# Designing a minibinder against a papain-like protease from Amycolatopsis japonica

The surface that the binder covers consists mostly of strands, with short helical stretches and a loop, and it mixes aromatic rings with acidic side chains. It belongs to a papain-like cysteine protease family protein from Amycolatopsis japonica, of which the sequence here may be one domain. All structures and outcomes are computed, with a model's score for the interface standing in for any measurement of binding.

Target sequence: MRKPFRSMVAVAVAVAGLSFGSPVTATAATAAYPDSYENDISMRVQEHSMWCWAASGSTLAAFHGVSVSQTKFCQYVHGGTGTTCADEGAWLREIQPAFEKLGFSSSGTTSKSVSYETIQRELSSGRPIPTDIHWRSGGGHIQLLYGYDKDGELIYWGDPGPDSERYNWGTYDYYLSNDSFTWAESLVGVKR

Starting binder: MSLLEKFVEVLDRLLERRKINARIYAAILRALQRRSGELSSAELRREFMELLREYRAEFRRERR

The two are predicted to dock like this:
């Protein structure tokens, strides 16, 4: 039994159904992206008060199979030696060098908030998206988009904040702008 | 926003857009409330989306 026909088809269909939502709309027009998708990130808690970007960035690196501590990620961004790195913020454009030093083939492109189509394309291609939200009270926060569901126009994000819900979700419209924050920037296309 | 408020927001949008009806709205909300003490936020979200797909399939059949 060298070609177990059923194992490839059955497993792929079952896993694809769970990974892509409905395994195919029965309609003649196949959707460009699955109705839902979820990347299996292991969201980290930020180890220092200004390190949302280090937690989110090292989470993304680990998702792509590149193990790096938050301190080492920080050192690629801010410098430092040994076991130390400054507790300072970073913009999304400033974390790109860390991915380059970790050997990623693309450190991504910064942009504003992105369309729901872009979210579907990137996430279903295995590319979680670092985001920068700006609090209406002042300051920013870097998180990691990892999943979506088109039926509710939902997005899922990991939040490194020590007191935050680690895996959060809401509508795309909520994430774009709400009473607490606006979605200011994204880092799209980080890939190994 | 509380977990319940998130589900209500989604259901309200779907009702407004004629994607579900009031019976389905109430059925989904009742099912989630029974489960909310048993599941994490992410698990309950998954159950919500599964229920929604099942009821939406029923809803589309009823409209034919």
């Amino acid at each position: 039994m060298r070609k177990p026909f059923r194992s490839m088809v059955a497993v792929a269909v079952a896993v694809a159904g769970l990974s892509f939502g409905s395994p195919v709309t029965a309609t003649a027009a196949t959707a460009a992206y699955p109705d839902s998708y979820e990347n299996d990130i292991s969201m980290r808690v930020q180890e220092h008060s200004m390190w949302c970007w280090a937690a989110s960035g090292s989470t993304l690196a680990a998702f792509h199979g590149v193990s790096v501590s938050q301190t080492k990620f920080c050192q690629y961004v801010h410098g430092g030696t040994g076991t130390t790195c400054a507790d300072e913020g970073a913009w999304l454009r400033e974390i790109q060098p860390a991915f380059e030093k970790l050997g990623f083939s693309s450190s991504g492109t910064t942009s504003k908030s992105v369309s729901y189509e872009t979210i579907q394309r990137e996430l279903s291609s295995g590319r979680p998206i670092p985001t920068d939200i700006h609090w209406r009270s002042g300051g920013g926060h870097i998180q990691l988009l990892y999943g979506y569901d088109k039926d509710g126009e939902l997005i899922y994000w990991g939040d490194p904040g020590p007191d935050s819900e680690r895996y959060n979700w809401g509508t795309y419209d909520y994430y774009l702008s709400n009473d607490s924050f606006t979605w200011a920037e994204s880092l799209v296309g980080v890939k190994r | 926003m509380s977990l319940l408020e998130k589900f209500v927001e989604v259901l309200d949008r779907l009702l407004e857009r004629r994607k579900i009806n009031a019976r389905i709205y109430a059925a989904i909300l009742r099912a989630l409330q029974r489960r909310s003490g048993e599941l994490s936020s992410a698990e309950l979200r998954r159950e919500f989306m599964e229920l929604l797909r099942e009821y939406r399939a029923e809803f589309r059949r009823e409209r034919r």

The binder has 64 residues in three helices and meets the target with the first and third. Its Leu3, Lys6, Phe7, Ser41 and Arg45 gather around the target's Trp169. Binder arginines 45 and 46 form salt bridges with the target's Glu38, Arg13 with Asp173, and Arg53 with Asp149 and Asp151. This design is the first running best.

## The two contact helices

Problem: What happens when the binder has lysine in place of Arg13, glycine in place of Ser41 and glutamate in place of Leu52?

Solution: The predicted effect is strongly negative, and the running best stands. In the starting design, Arg13 on the first helix lies against the target's Thr171 and pairs with Asp173. On the third helix, Ser41 hydrogen-bonds to Glu165 and Trp169, while Leu52 grazes Asp151.

The mutant cannot be placed reliably on the target, so its contacts are unknown. Glycine removes a hydroxyl and tends to loosen helices, and glutamate would bring negative charge near an aspartate. Either could hurt, but the three edits cannot be judged separately.

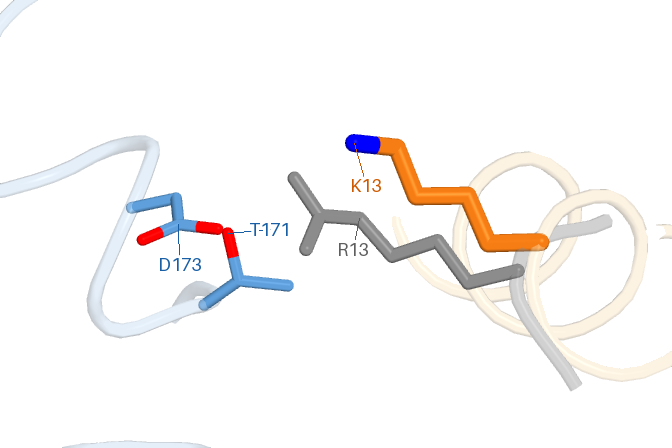
Lysine in place of Arg13, laid onto the earlier pose near Thr171 and Asp173, with the old side chain gray, the new one orange and target residues blue. In every panel, a dashed line is a polar contact in that particular model; the description keeps to bonds found in a majority of the models.

Problem: How does arginine in place of Ala42, on the binder's third helix, affect the design?

Solution: This edit is predicted to improve binding greatly, and the mutant becomes the running best. Alanine makes no lasting contact, whereas arginine forms a salt bridge with the target's Glu38 and rests against Tyr167. The likely reason for the gain is that a long side chain reaches unused surface, where its charged tip suits the acid and its flat guanidinium group and carbon chain can suit an aromatic ring.

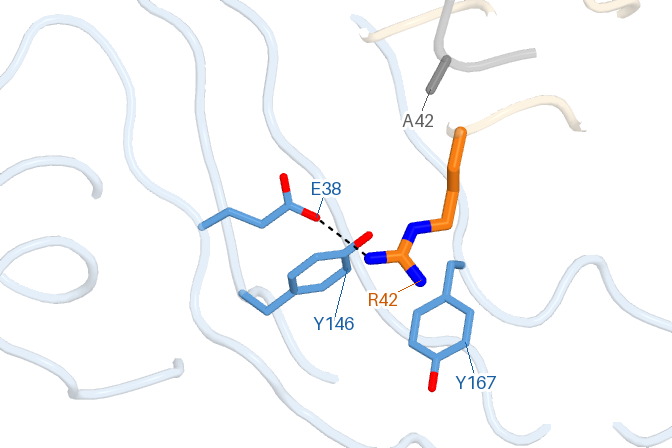
Arginine in place of Ala42, with the target's Glu38, Tyr146 and Tyr167.

Problem: What does phenylalanine in place of Leu14 do on the binder's first helix?

Solution: The mutant is superior by the score and takes over as the running best, keeping Arg42. Leucine only brushes the target's Asp151, but the larger ring lies against it, probably filling space at the edge of the interface. The binder's Arg13 also picks up contact with Thr171, and its Arg45 a hydrogen bond to Tyr156, so small adjustments elsewhere may contribute.

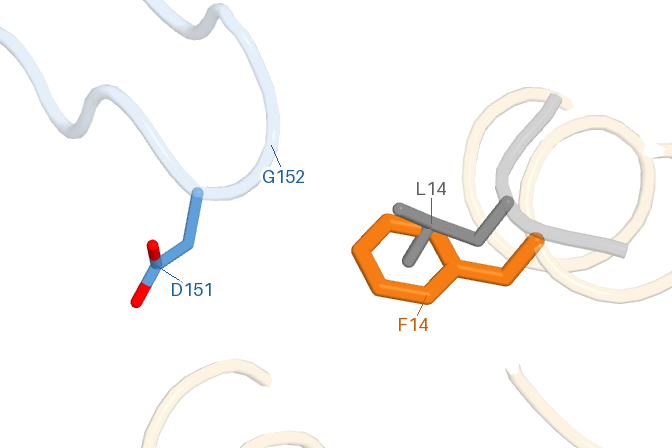
Phenylalanine in place of Leu14, with the target's Asp151 and Gly152.

## Around the target's Glu38 and the neighboring acids

Problem: How does the binder fare with tyrosine in place of Arg46, on its third helix?

Solution: The predicted effect is negative, and the edit is dropped. Arginine pairs with the target's Glu38, while the uncharged tyrosine finds no steady partner. The binder also shifts: its Val10 now meets Leu154 and Trp169, and its Arg13 meets Gly152, but Leu3 leaves Trp169 and Ser41 loses both hydrogen bonds. The new packing apparently does not repay these losses.

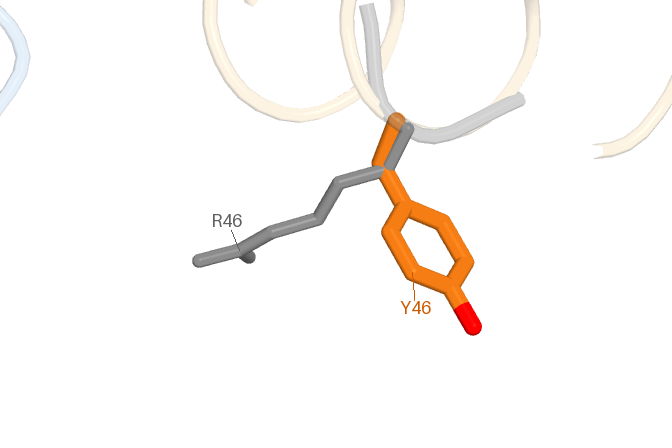
Tyrosine in place of Arg46, with the old binder laid onto the new pose and no target residue close enough to draw.

Problem: What follows from valine in place of the binder's neighboring Arg45?

Solution: This single edit is predicted to impair binding severely, so Arg45 stays. In the running best, it forms a salt bridge with the target's Glu38, hydrogen-bonds to Tyr156, and lies against both Tyr156 and Trp169. With valine, the model finds no dependable arrangement for the complex. Short, uncharged and less comfortable in a helix, valine probably cannot replace a side chain that ties together three target residues.

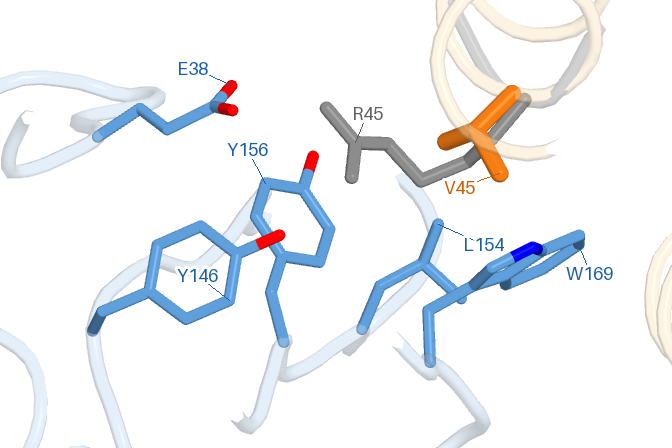
Valine in place of Arg45, laid onto the earlier pose among the target's Glu38, Tyr156 and Trp169.

Problem: What if the binder takes lysine in place of Leu3, lysine in place of Arg13 and glutamine in place of Arg53?

Solution: The mutant is far inferior by the score, and none of its edits is kept. Lys3 lacks leucine's contact with the target's Trp169. Lys13 preserves the salt bridge with Asp173 but no longer leans on Thr171. Neutral Gln53 gives up the salt bridges with Asp149 and Asp151.

Elsewhere the binder gains some contacts, including a salt bridge from Arg56 to Asp151, and loses others, including the hydrogen bond from Arg45 to Tyr156. Losing two charge pairs at position 53 is a plausible cause of the decline, but all three edits remove something.

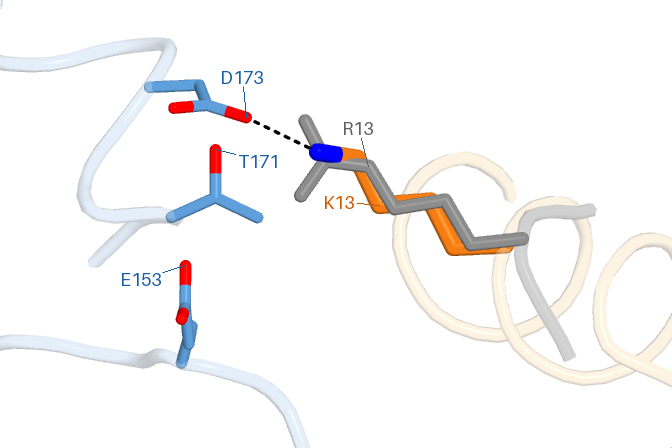
Lysine in place of Arg13, with the target's Glu153, Thr171 and Asp173.

Problem: What is the effect of a small residue, serine, in place of the binder's Arg46?

Solution: It is predicted to impair binding, and the running best is unchanged. Serine makes no stable contact where arginine pairs with the target's Glu38. The binder's Arg45 also loses its hydrogen bond to Tyr156, although Arg13 gains a salt bridge with Glu153. Since both a large and a small neutral residue fare worse at position 46, the missing positive charge is the likeliest explanation.

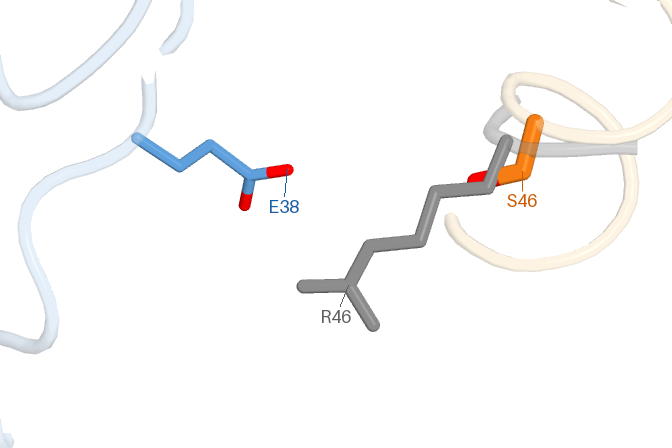
Serine in place of Arg46, with the target's Glu38.

Problem: How does the third helix respond to glutamate in place of Arg46, arginine in place of Met49 and tyrosine in place of Arg53?

Solution: The predicted effect is heavily negative, and the mutant is set aside. No trustworthy binding position emerges for it. In the running best, the two arginines pair with the target's Glu38, Asp149 and Asp151, and Met49 fits against Asp149, Asp151 and Leu154. The edits reverse one charge, remove another and add a charge beside a leucine. Repulsion between the binder's Glu46 and the target's Glu38 would fit the other results at this position, though its share is unknown.

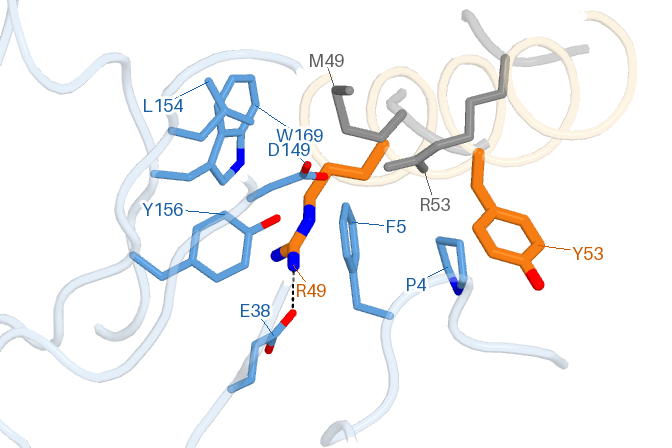
Arginine in place of Met49 and tyrosine in place of Arg53, with target residues including Glu38, Asp149, Leu154 and Trp169.

## Around the target's Trp169

Problem: What comes of asparagine in place of Leu3, methionine in place of Leu4 and threonine in place of Ser41 in the binder?

Solution: The predicted effect is positive, and all three edits join Arg42 and Phe14 in the running best. Asn3 trades leucine's nonpolar contact with the target's Trp169 for a hydrogen bond. Position 4 stays out of steady contact. Thr41 keeps the hydrogen bond to Glu165 and also presses against it, perhaps through its extra methyl group, but lacks serine's bond to Trp169.

The gain comes even though the binder's Arg42 loses its salt bridge with Glu38 and Arg45 its hydrogen bond to Tyr156. Positions 3 and 41 are the likelier contributors, but neither is tested alone.

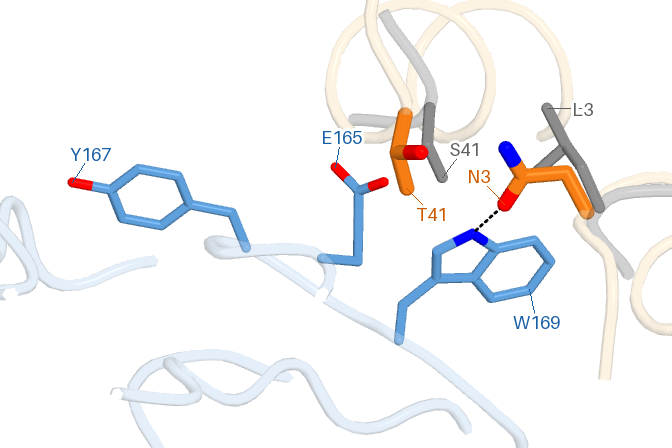
Threonine in place of Ser41 and asparagine in place of Leu3, with the target's Glu165, Tyr167 and Trp169.

Problem: How does valine in place of Phe7, on the binder's first helix, compare?

Solution: The mutant is inferior by the score, so phenylalanine is retained. Both side chains touch the target's Trp169, but valine presumably covers less of the broad ring. The binder's Thr41 also stops pressing against Glu165. Arg13 and Arg42 gain salt bridges with Glu153 and Glu38, respectively, which suggests that extra charge pairs need not make up for poorer packing.

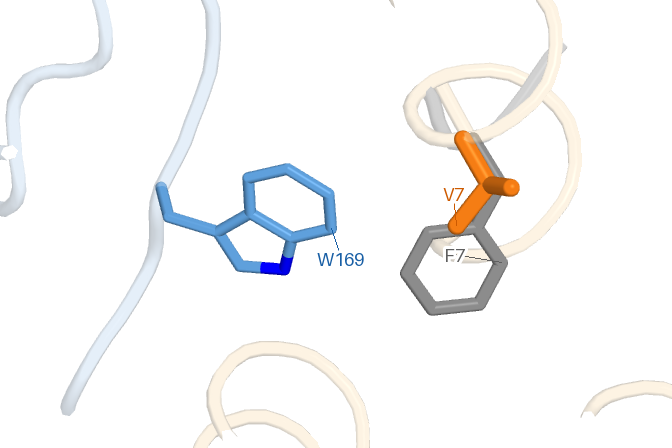
Valine in place of Phe7, with the target's Trp169.

## The middle helix, the third helix and the rim

Problem: What does alanine in place of Arg35 do on the binder's middle helix?

Solution: The predicted effect is neutral, and the running best keeps Arg35. Neither residue holds a contact with the target. Positive charge therefore seems to matter mainly where it reaches a partner.

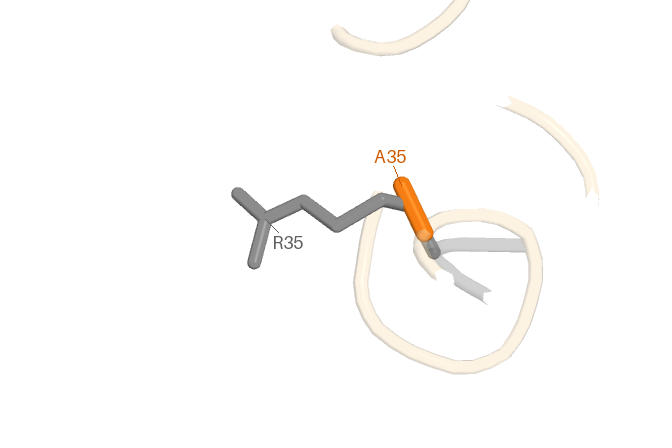
Alanine in place of Arg35, with no target residue close enough to draw.

Problem: What happens with histidine in place of Arg42, phenylalanine in place of Arg45 and aspartate in place of Arg46, all on the binder's third helix?

Solution: Together they are predicted to impair binding drastically, and they are discarded. The model cannot settle on a convincing complex. In the running best, Arg42 rests on the target's Tyr167, Arg45 lies against Tyr156 and Trp169, and both Arg45 and Arg46 pair with Glu38. The new rings might offer packing, but the mutant replaces the positive cluster facing Glu38 with a net negative charge. That reading agrees with the single edits at 45 and 46, without showing which edit here costs most.

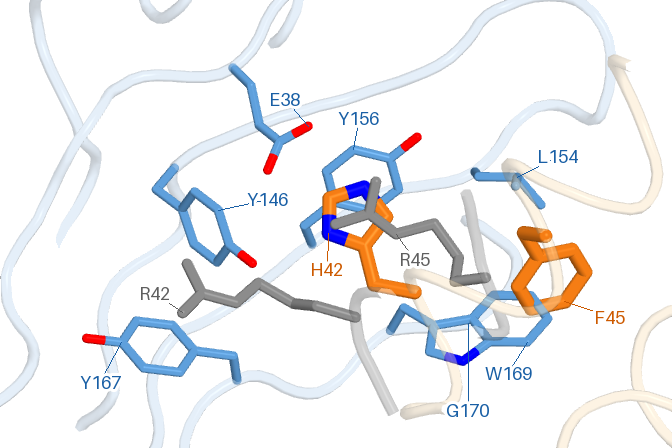
Phenylalanine in place of Arg45 and histidine in place of Arg42, laid onto the earlier pose near the target's Glu38, Tyr156, Tyr167 and Trp169.

Problem: How does the binder do with alanine in place of Arg17, alanine in place of Gln33 and lysine in place of Arg56?

Solution: It is about level by the score, and the edits are not adopted. Positions 17 and 33, on the first and middle helices, have no steady target contact before or after. On the third helix, Lys56 gains a salt bridge with the target's Asp151, while Arg53 loses its own and Thr41 loses packing against Glu165. The aspartate seems merely to change partners.

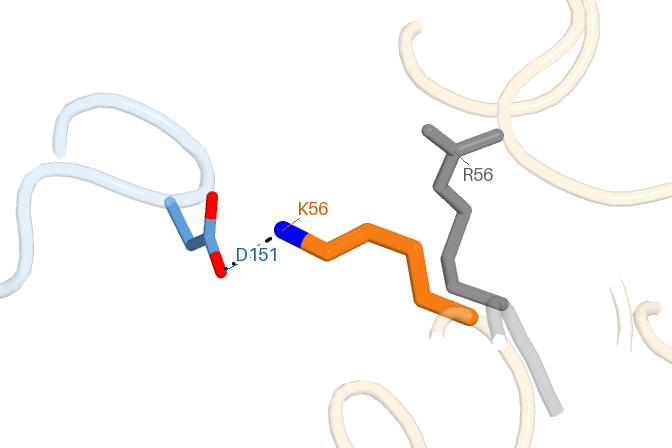
Lysine in place of Arg56, with the target's Asp151.

Problem: What does tyrosine in place of Phe59 do near the end of the binder's third helix?

Solution: Predicted binding is essentially unchanged, and Phe59 stays. Neither ring engages the target, so the added hydroxyl has no evident partner there.

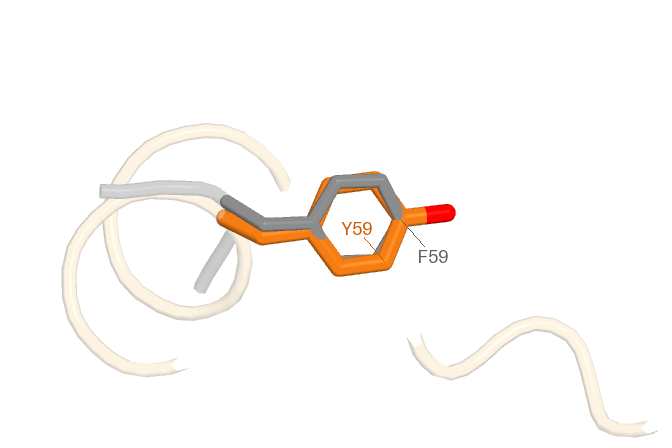
Tyrosine in place of Phe59, with no target residue close enough to draw.

Problem: What is the effect of glutamate in place of Ala27, on the binder's middle helix?

Solution: The mutant roughly ties with the running best by the score and is not carried forward. Neither side chain makes a lasting target contact, which probably explains why a negative charge is tolerated here.

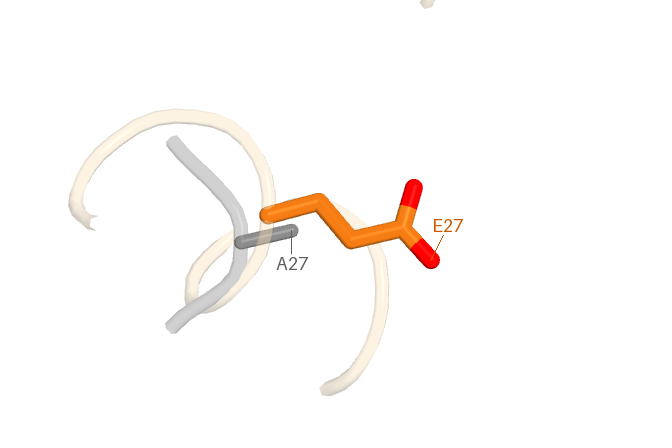
Glutamate in place of Ala27, with no target residue close enough to draw.

## The interface as a whole

The best design overall carries Asn3, Met4, Phe14, Thr41 and Arg42. It is far superior to the start by the score, and its interface is predicted with confidence.

Final binder: MSNMEKFVEVLDRFLERRKINARIYAAILRALQRRSGELSTRELRREFMELLREYRAEFRRERR

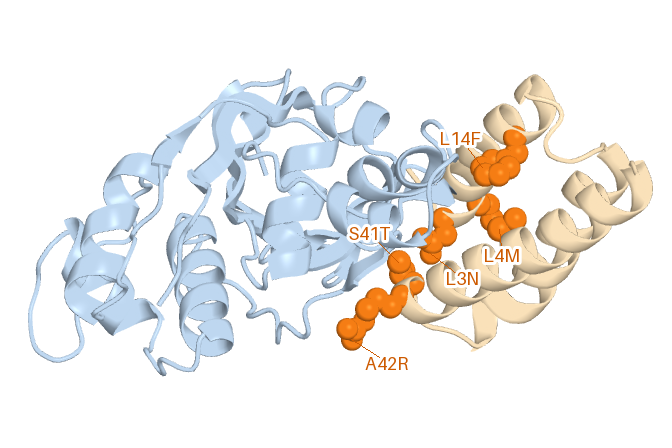
The final complex, with the target pale blue, the binder pale orange and side chains that differ from the start as orange spheres.

The predictions favor a binder that surrounds the target's Trp169. Phenylalanine suits position 7 better than valine, and it is joined by Lys6, Arg45, Phe48 and a hydrogen bond from Asn3. Nearby, Thr41 offers a small hydroxyl-bearing side chain to Glu165, although its advantage is seen only alongside other edits.

They also favor three arginines on the third helix: Arg45 spanning Glu38, Tyr156 and Trp169, Arg46 pairing with Glu38, and Arg42 reaching Tyr167. Along the edge, the binder's Phe14 ends up against Gly152, Met49 covers Leu154, Arg13 pairs with Asp173, and Arg53 pairs with Asp149 and Asp151. The value of those last three is less certain, because they change only in combination with other edits.

By these predictions, the things to avoid are shrinking the side chains at 7 and 45 and removing the positive charges facing Glu38, and probably also placing acids opposite the target's own. The edits tried on the middle helix and at position 59 offer little either way.